Sequence changes in a nanobody against an Lrp/AsnC family regulator

The target is an Lrp/AsnC family transcriptional regulator from Bacteroidales: MDKTDKIILNALQKDAKQNMKVLADELNLSKSPLYDRVKRLESDGYISHYAAIVNKDKIGKPLVVFCRLALLVHEHENYARFVNEIVQLEEVVECYSIGGEYELLIKIVLEDLDAYDKFRFEKLTRINGIAKINSSITIRELKNTTYIKL

The starting binder is a nanobody, numbered sequentially along its chain: QVQLVESGGGLVQAGGSLRLSCAASGRVFEIAAIGWFRQAPGKEREIVGAINLNRPSIYYADSVRGRVTISRDYAQNTVYLQMNSLKPEDTAVYYCAARTVPVVLSRYEAEKADYWGQGTQVTVSS

A model of the two together, with the target as the first chain:
Amino acid sequence: MDKTDKIILNALQKDAKQNMKVLADELNLSKSPLYDRVKRLESDGYISHYAAIVNKDKIGKPLVVFCRLALLVHEHENYARFVNEIVQLEEVVECYSIGGEYELLIKIVLEDLDAYDKFRFEKLTRINGIAKINSSITIRELKNTTYIKL
Amino acid sequence: QVQLVESGGGLVQAGGSLRLSCAASGRVFEIAAIGWFRQAPGKEREIVGAINLNRPSIYYADSVRGRVTISRDYAQNTVYLQMNSLKPEDTAVYYCAARTVPVVLSRYEAEKADYWGQGTQVTVSS
Repeated sequence: MDKTDKIILNALQKDAKQNMKVLADELNLSKSPLYDRVKRLESDGYISHYAAIVNKDKIGKPLVVFCRLALLVHEHENYARFVNEIVQLEEVVECYSIGGEYELLIKIVLEDLDAYDKFRFEKLTRINGIAKINSSITIRELKNTTYIKL
Repeated sequence: QVQLVESGGGLVQAGGSLRLSCAASGRVFEIAAIGWFRQAPGKEREIVGAINLNRPSIYYADSVRGRVTISRDYAQNTVYLQMNSLKPEDTAVYYCAARTVPVVLSRYEAEKADYWGQGTQVTVSS
């Protein structure tokens, strides 16, 4: 991945729907070489996907909760089942394997605290093998970006 | 380390429907995307559609758009290809392929797939 590819990736991370003719001109390229580079970045997996980023407030799901989950010691053989049950929950938008006292860190997006209480009671606590749940309810989102400067 | 097995192929009349299955086993946890490809007699292998396993996104090729649906069963580690309104030109061997590296699904190239199934024959009679 060369310097030109890095500039393209930085630009696309900011706005993937931007005017590609303008970007090509800024890079001193015609449109065909630019599209060839973008196609290669897409096929090689430097660009993993494209998606719209929703406004959580406008769609009525402003609450973000981070949970750390620990398995019971004797349930570690069932790690794959545990992960599969967690990742199927639509409220869970991120799920990470972590080291230390907890096995998973998850990010949950919900309507409000009543929805969170219902989610905990009806979905999360019904998963067999959870030893501990440590929840951090966010108060305000001060920064949330997908941009990784190259 | 990942094995894929297709099933559900067969003979069907034009206008009919079939559902193909791609059952994954082994290190299924490591799969980022599954693609469905087909190869008709005398033709090159072409993508039919693909599904991202880490995100809720699905891609359909223009040649089949509106006639196919891809879905997933997490409990059985199986990806389905539902094909409706089948045409004789849909006759081909259908393959599923797994890729461990993420990809923009419309750019899923057969050459970059890490694992392939054996294929299942679909024959659409007129």

All structures and effects of sequence changes described here are computed predictions, not measurements.

What happens with p.Phe29Ser, at a CDR1 phenylalanine that has no consistent contact with the target? The candidate is predicted to bind far worse than the starting design. It cannot be placed reliably on the target, so contacts offer no explanation; the ring may help support the binder's own loop.

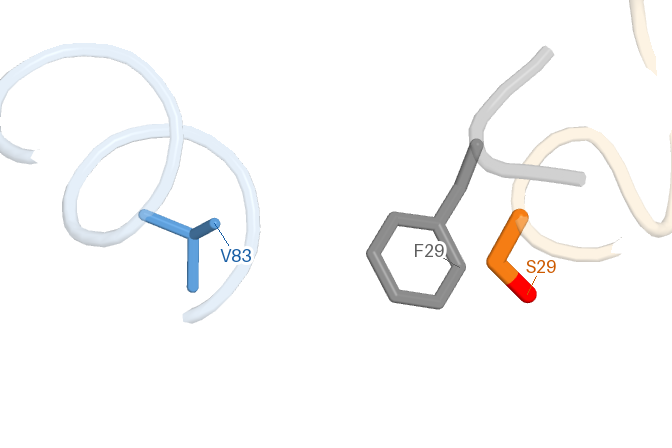
The change p.Phe29Ser near target Val83, with the old side chain gray, the new one orange and target residues blue. Each close-up shows one of several predicted models, with close polar atoms joined by dashes; a bond that most other predictions lack is treated as absent in the text.

In CDR3, binder Lys112 forms a salt bridge with target Asp44. How does p.Lys112Phe fare? It is computed to be unfavorable. No dependable binding arrangement emerges, but phenylalanine cannot pair with a carboxylate, so the lost charge is a likely cause.

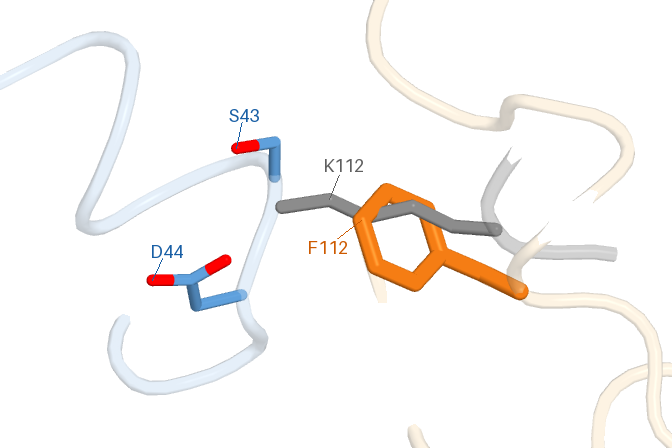
The change p.Lys112Phe beside target Ser43 and Asp44.

What does p.Pro102Ile do, where a CDR3 proline rests against target Ser48? The change is predicted to be neutral and is not kept. Isoleucine rests against the same serine, suggesting that either nonpolar side chain can serve here.

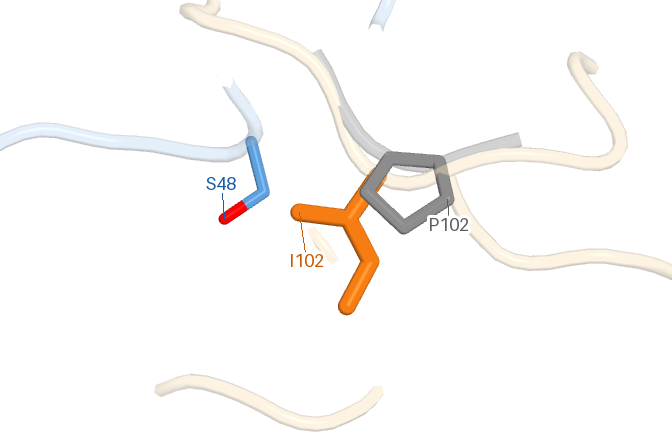
The change p.Pro102Ile with target Ser48.

Binder Arg107, in CDR3, lies against target Lys39, Glu42 and Ser43, forming a salt bridge with the glutamate while sitting near the lysine's like charge. What follows from p.Arg107Asn? Predicted affinity is about the same, and the starting sequence remains the working design. Asparagine hydrogen-bonds to the target's Lys39 backbone and still touches Glu42 and Ser43. Elsewhere, binder Tyr74 gains contact with target Asn84 and Val87, and binder Lys112 hydrogen-bonds to target Ser43. These gains and reduced repulsion may offset the lost salt bridge.

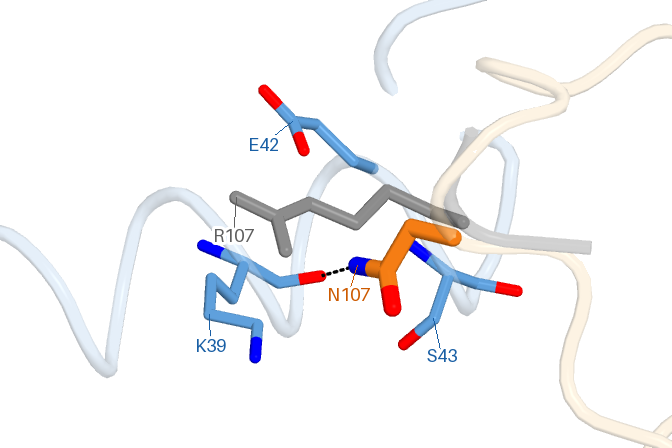
The change p.Arg107Asn among target Lys39, Glu42 and Ser43.

Binder Val104, also in CDR3, nestles against target Glu42, Ile47 and Tyr50, and its backbone hydrogen-bonds to that of target Ser48. What is the effect of p.Val104Ala? The modelled interface deteriorates sharply, leaving the binder's placement uncertain. Alanine is probably too small to cover this partly hydrophobic patch.

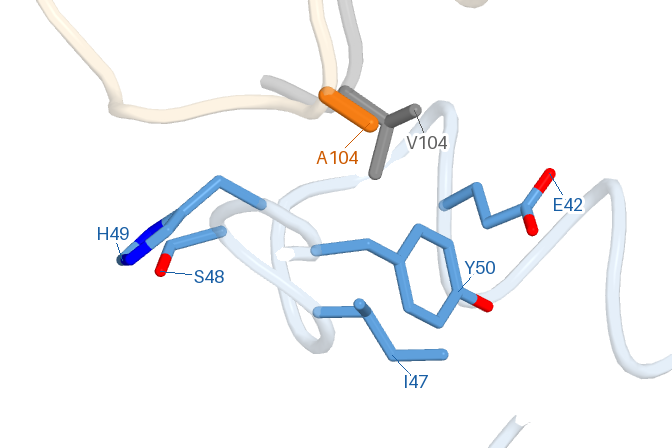
The change p.Val104Ala, overlaid on the working design's pose, with target Glu42, Ile47, Ser48 and Tyr50.

How does p.Phe29Gln compare with the working design, whose phenylalanine has no lasting target contact? It is predicted to be strongly deleterious, with no trustworthy arrangement of the complex. Both a short and a longer polar residue fare poorly here, which suggests that the loop needs aromatic or hydrophobic bulk.

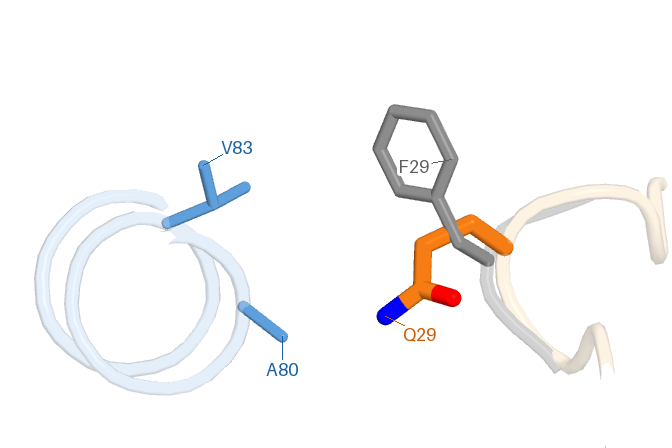
The change p.Phe29Gln, overlaid on the working design's pose, near target Ala80 and Val83.

What comes of p.Val103Gly, at a CDR3 valine that touches target Ser43? The computed effect is neutral, so valine stays. Glycine only grazes target Glu42, Gly45, Ile47 and Ser48. Binder Val104 switches its backbone hydrogen bond from target Ser48 to Glu42, and binder Lys112 settles against target Ser43. The loop seems able to compensate by shifting.

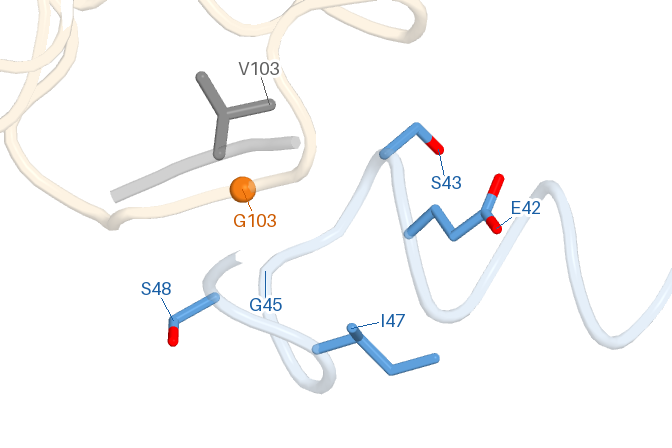
The change p.Val103Gly with target Glu42, Ser43, Gly45, Ile47 and Ser48.

What about p.Arg107Pro, at the arginine that pairs with target Glu42 and touches Lys39 and Ser43? Predicted affinity is much lower, and no reliable pose is found. Since asparagine is tolerated in this same background, the likely problem is proline's constrained backbone and missing amide hydrogen, more than the loss of charge.

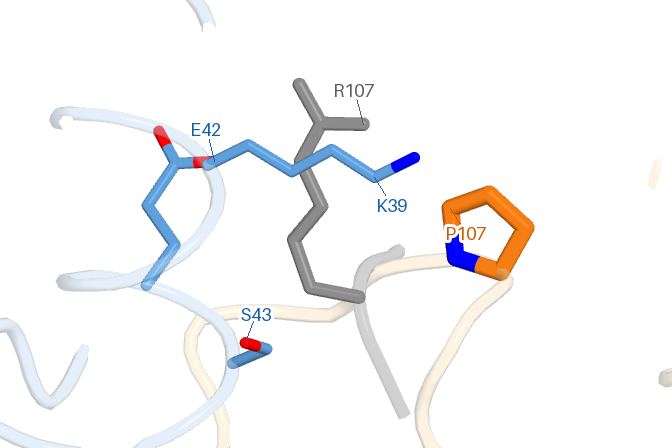
The change p.Arg107Pro, overlaid on the working design's pose, beside target Lys39, Glu42 and Ser43.

In CDR2, binder Arg55 leans on target His49 and hydrogen-bonds to it. What does p.Arg55Gln bring? The modelled interface improves, and this candidate becomes the working design. Glutamine stays against the histidine without the hydrogen bond, while binder Lys112 gains one to target Ser43. A shorter, uncharged side chain may fit more comfortably here and let CDR3 settle.

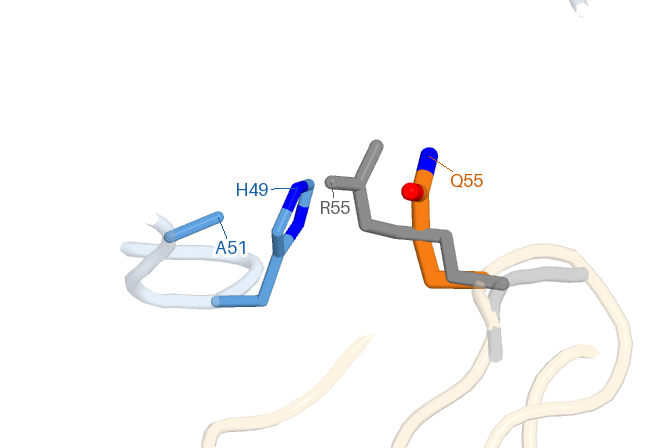
The change p.Arg55Gln near target His49 and Ala51.

Binder Arg99, in CDR3, now hydrogen-bonds to the backbone of target Ser43 and Asp44. How does p.Arg99Lys fare? It is computed to be highly unfavorable. Lysine holds no consistent target contact, and binder Val103 and Lys112 lose interactions with target Ser43, although Val103 gains a backbone hydrogen bond to target Ser48. Positive charge alone appears insufficient; arginine's broad guanidinium group can donate to neighboring carbonyls in a way lysine cannot easily match.

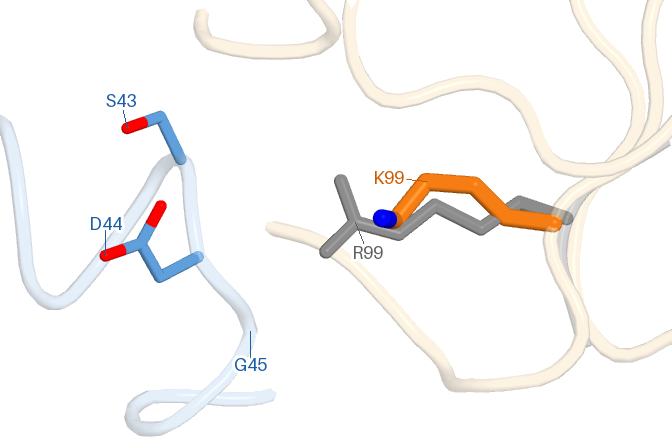
The change p.Arg99Lys with target Ser43, Asp44 and Gly45.

With Gln55 in the binder, what does p.Arg107Asn do at the arginine still touching target Lys39, Glu42 and Ser43? This time the candidate is predicted to bind worse. Asparagine again trades the salt bridge with target Glu42 for a hydrogen bond to the Lys39 backbone. Binder Lys112 gains packing against target Ser43 as binder Val103 loses it. The Lys112 hydrogen bond gained last time is already present, so there may be less to offset the loss. A neutral result need not transfer between backgrounds.

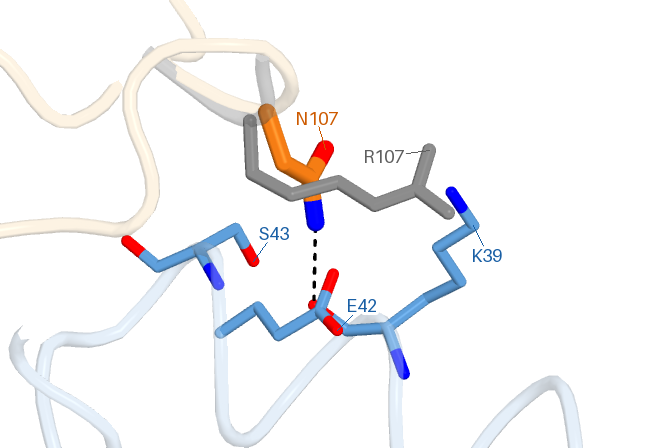
The change p.Arg107Asn beside target Lys39, Glu42 and Ser43.

What results from p.Arg99Ser, at the arginine bonded to the target's Ser43 and Asp44 backbone? Predicted affinity falls steeply, and the binder's position becomes uncertain. Serine is presumably too short to reach those carbonyls. Together with the lysine result, this points to a need for both arginine's reach and its bonding geometry.

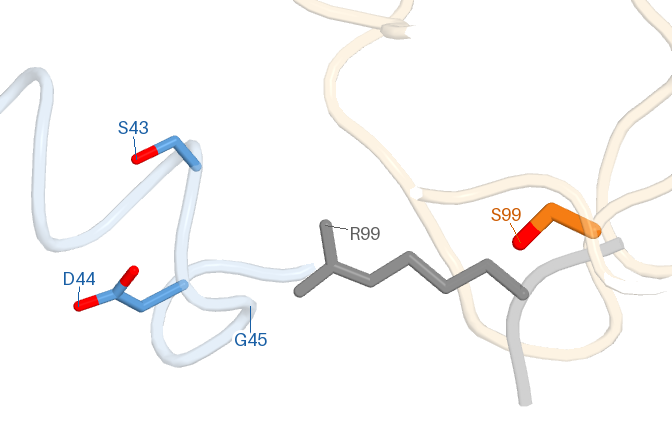
The change p.Arg99Ser near target Ser43, Asp44 and Gly45.

How does the interface respond to p.Val103Pro, where the binder's valine rests on target Ser43? The change is predicted to be beneficial and joins Gln55 in the working design. Proline keeps that contact and binder Val104 gains a backbone hydrogen bond to target Glu42, while binder Pro102 leaves target Ser48. Glycine produces the same bond without a benefit, so proline's advantage may lie in stiffening the loop while still touching the serine.

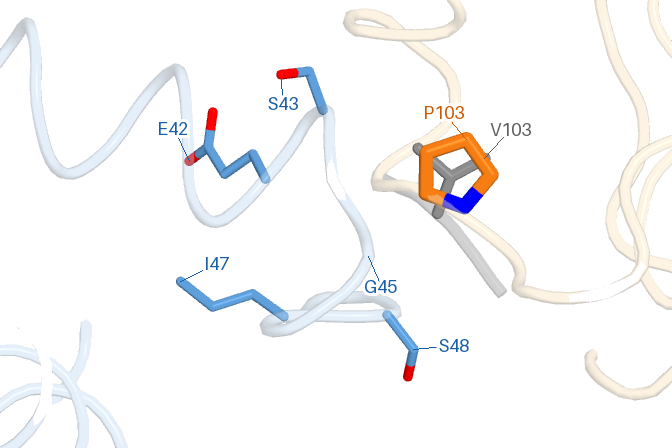
The change p.Val103Pro among target Glu42, Ser43, Gly45, Ile47 and Ser48.

What is the effect of p.Leu53Phe, at a CDR2 leucine with no persistent target contact? The modelled interface is essentially unchanged, and leucine is retained. Phenylalanine does not engage the target either, which probably explains the indifference.

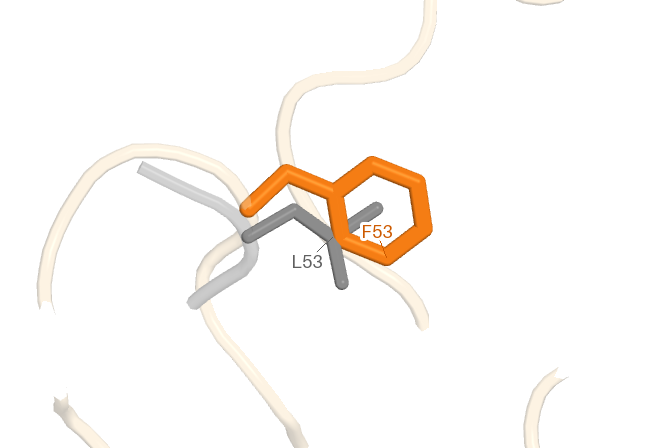
The change p.Leu53Phe, with no target residue near enough to show.

And what of p.Tyr108Phe, at a CDR3 tyrosine that also has no persistent target contact? It is computed to be favorable and is carried into the working design. Phenylalanine likewise makes no regular contact, so the interface does not explain the gain. Removing the hydroxyl might help the loop pack within the binder.

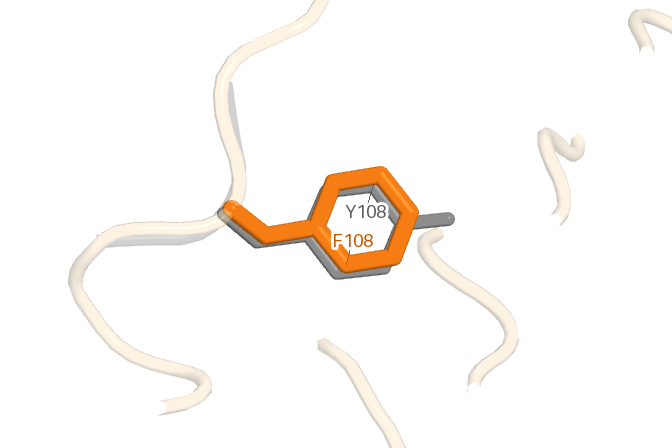
The change p.Tyr108Phe, with no target residue close enough to appear.

Binder Pro103 sits against target Ser43. What happens with p.Pro103Ile? The candidate is predicted to bind far worse. Isoleucine still touches the serine, and binder Pro102 and Val104 regain interactions with target Ser48. However, binder Arg99 loses its hydrogen bonds to target Ser43 and Asp44, and binder Val101 comes away from target Gly45. A bulkier residue without proline's constraint probably reshapes the loop at its neighbors' expense.

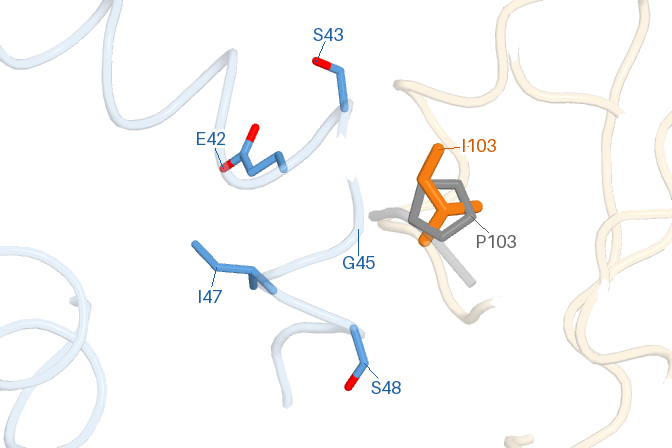
The change p.Pro103Ile with target Glu42, Ser43, Gly45, Ile47 and Ser48.

What does p.Pro103Arg do at that same proline against target Ser43? The modelled interface deteriorates greatly, so proline stays. Arginine hydrogen-bonds to the target's Ser43 backbone and lies along Ser43, Asp44 and Gly45, while binder Pro102 and Val104 again engage target Ser48. Yet binder Arg99 loses its bond to target Asp44, binder Val101 leaves target Gly45, and binder Val104 loses its backbone bond to target Glu42. As with isoleucine, added bulk seems to displace more valuable contacts than it creates.

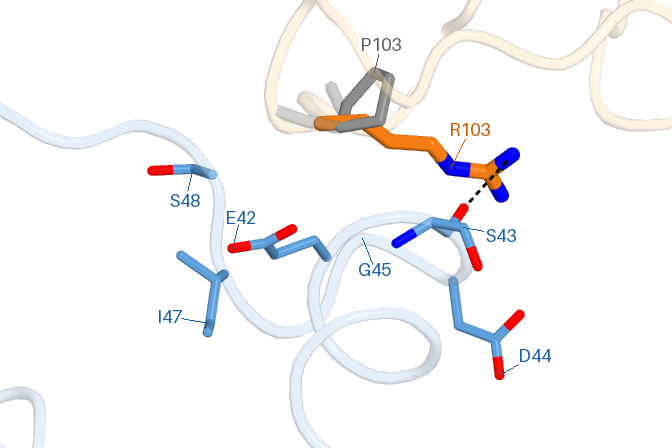
The change p.Pro103Arg among target Glu42, Ser43, Asp44, Gly45, Ile47 and Ser48.

The best design overall carries p.Arg55Gln/p.Val103Pro/p.Tyr108Phe, has a confidently modelled interface, and is predicted to bind far better than the start: QVQLVESGGGLVQAGGSLRLSCAASGRVFEIAAIGWFRQAPGKEREIVGAINLNQPSIYYADSVRGRVTISRDYAQNTVYLQMNSLKPEDTAVYYCAARTVPPVLSRFEAEKADYWGQGTQVTVSS

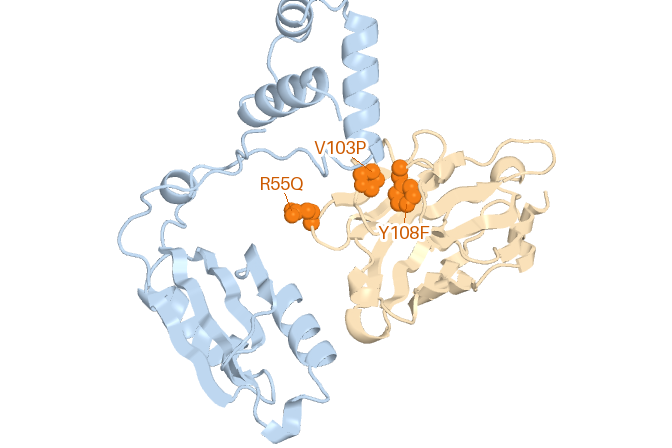
The whole final complex, with the target pale blue, the binder pale orange and side chains that differ from the start as orange spheres.

For this target, the predictions favor a CDR3 fitted closely to the helix bearing target Lys39 to Asp44 and the loop that follows it. On the binder, that means arginine at 99 to bond with the target's Ser43 and Asp44 backbone, compact, rigid proline at 103, and hydrophobic valine at 104 against target Glu42, Ile47 and Tyr50. Positive side chains at binder positions 107 and 112 pair with target Glu42 and Asp44, respectively. Around this core, glutamine is preferred to arginine at 55, beside target His49, and phenylalanine is favored at 108 and at 29, which touches target Ala80 in the final model. Binder framework residue Tyr74 lies against target Asn84, Val87 and Gln88, though its contribution is untested.

The predictions argue against polar replacements at binder position 29, lysine or serine at 99, bulky residues at 103, a smaller side chain at 104, proline at 107, and giving up either salt bridge. Throughout, they favor preserving the shape of CDR3 and its hold on the target's backbone over simply adding contacts.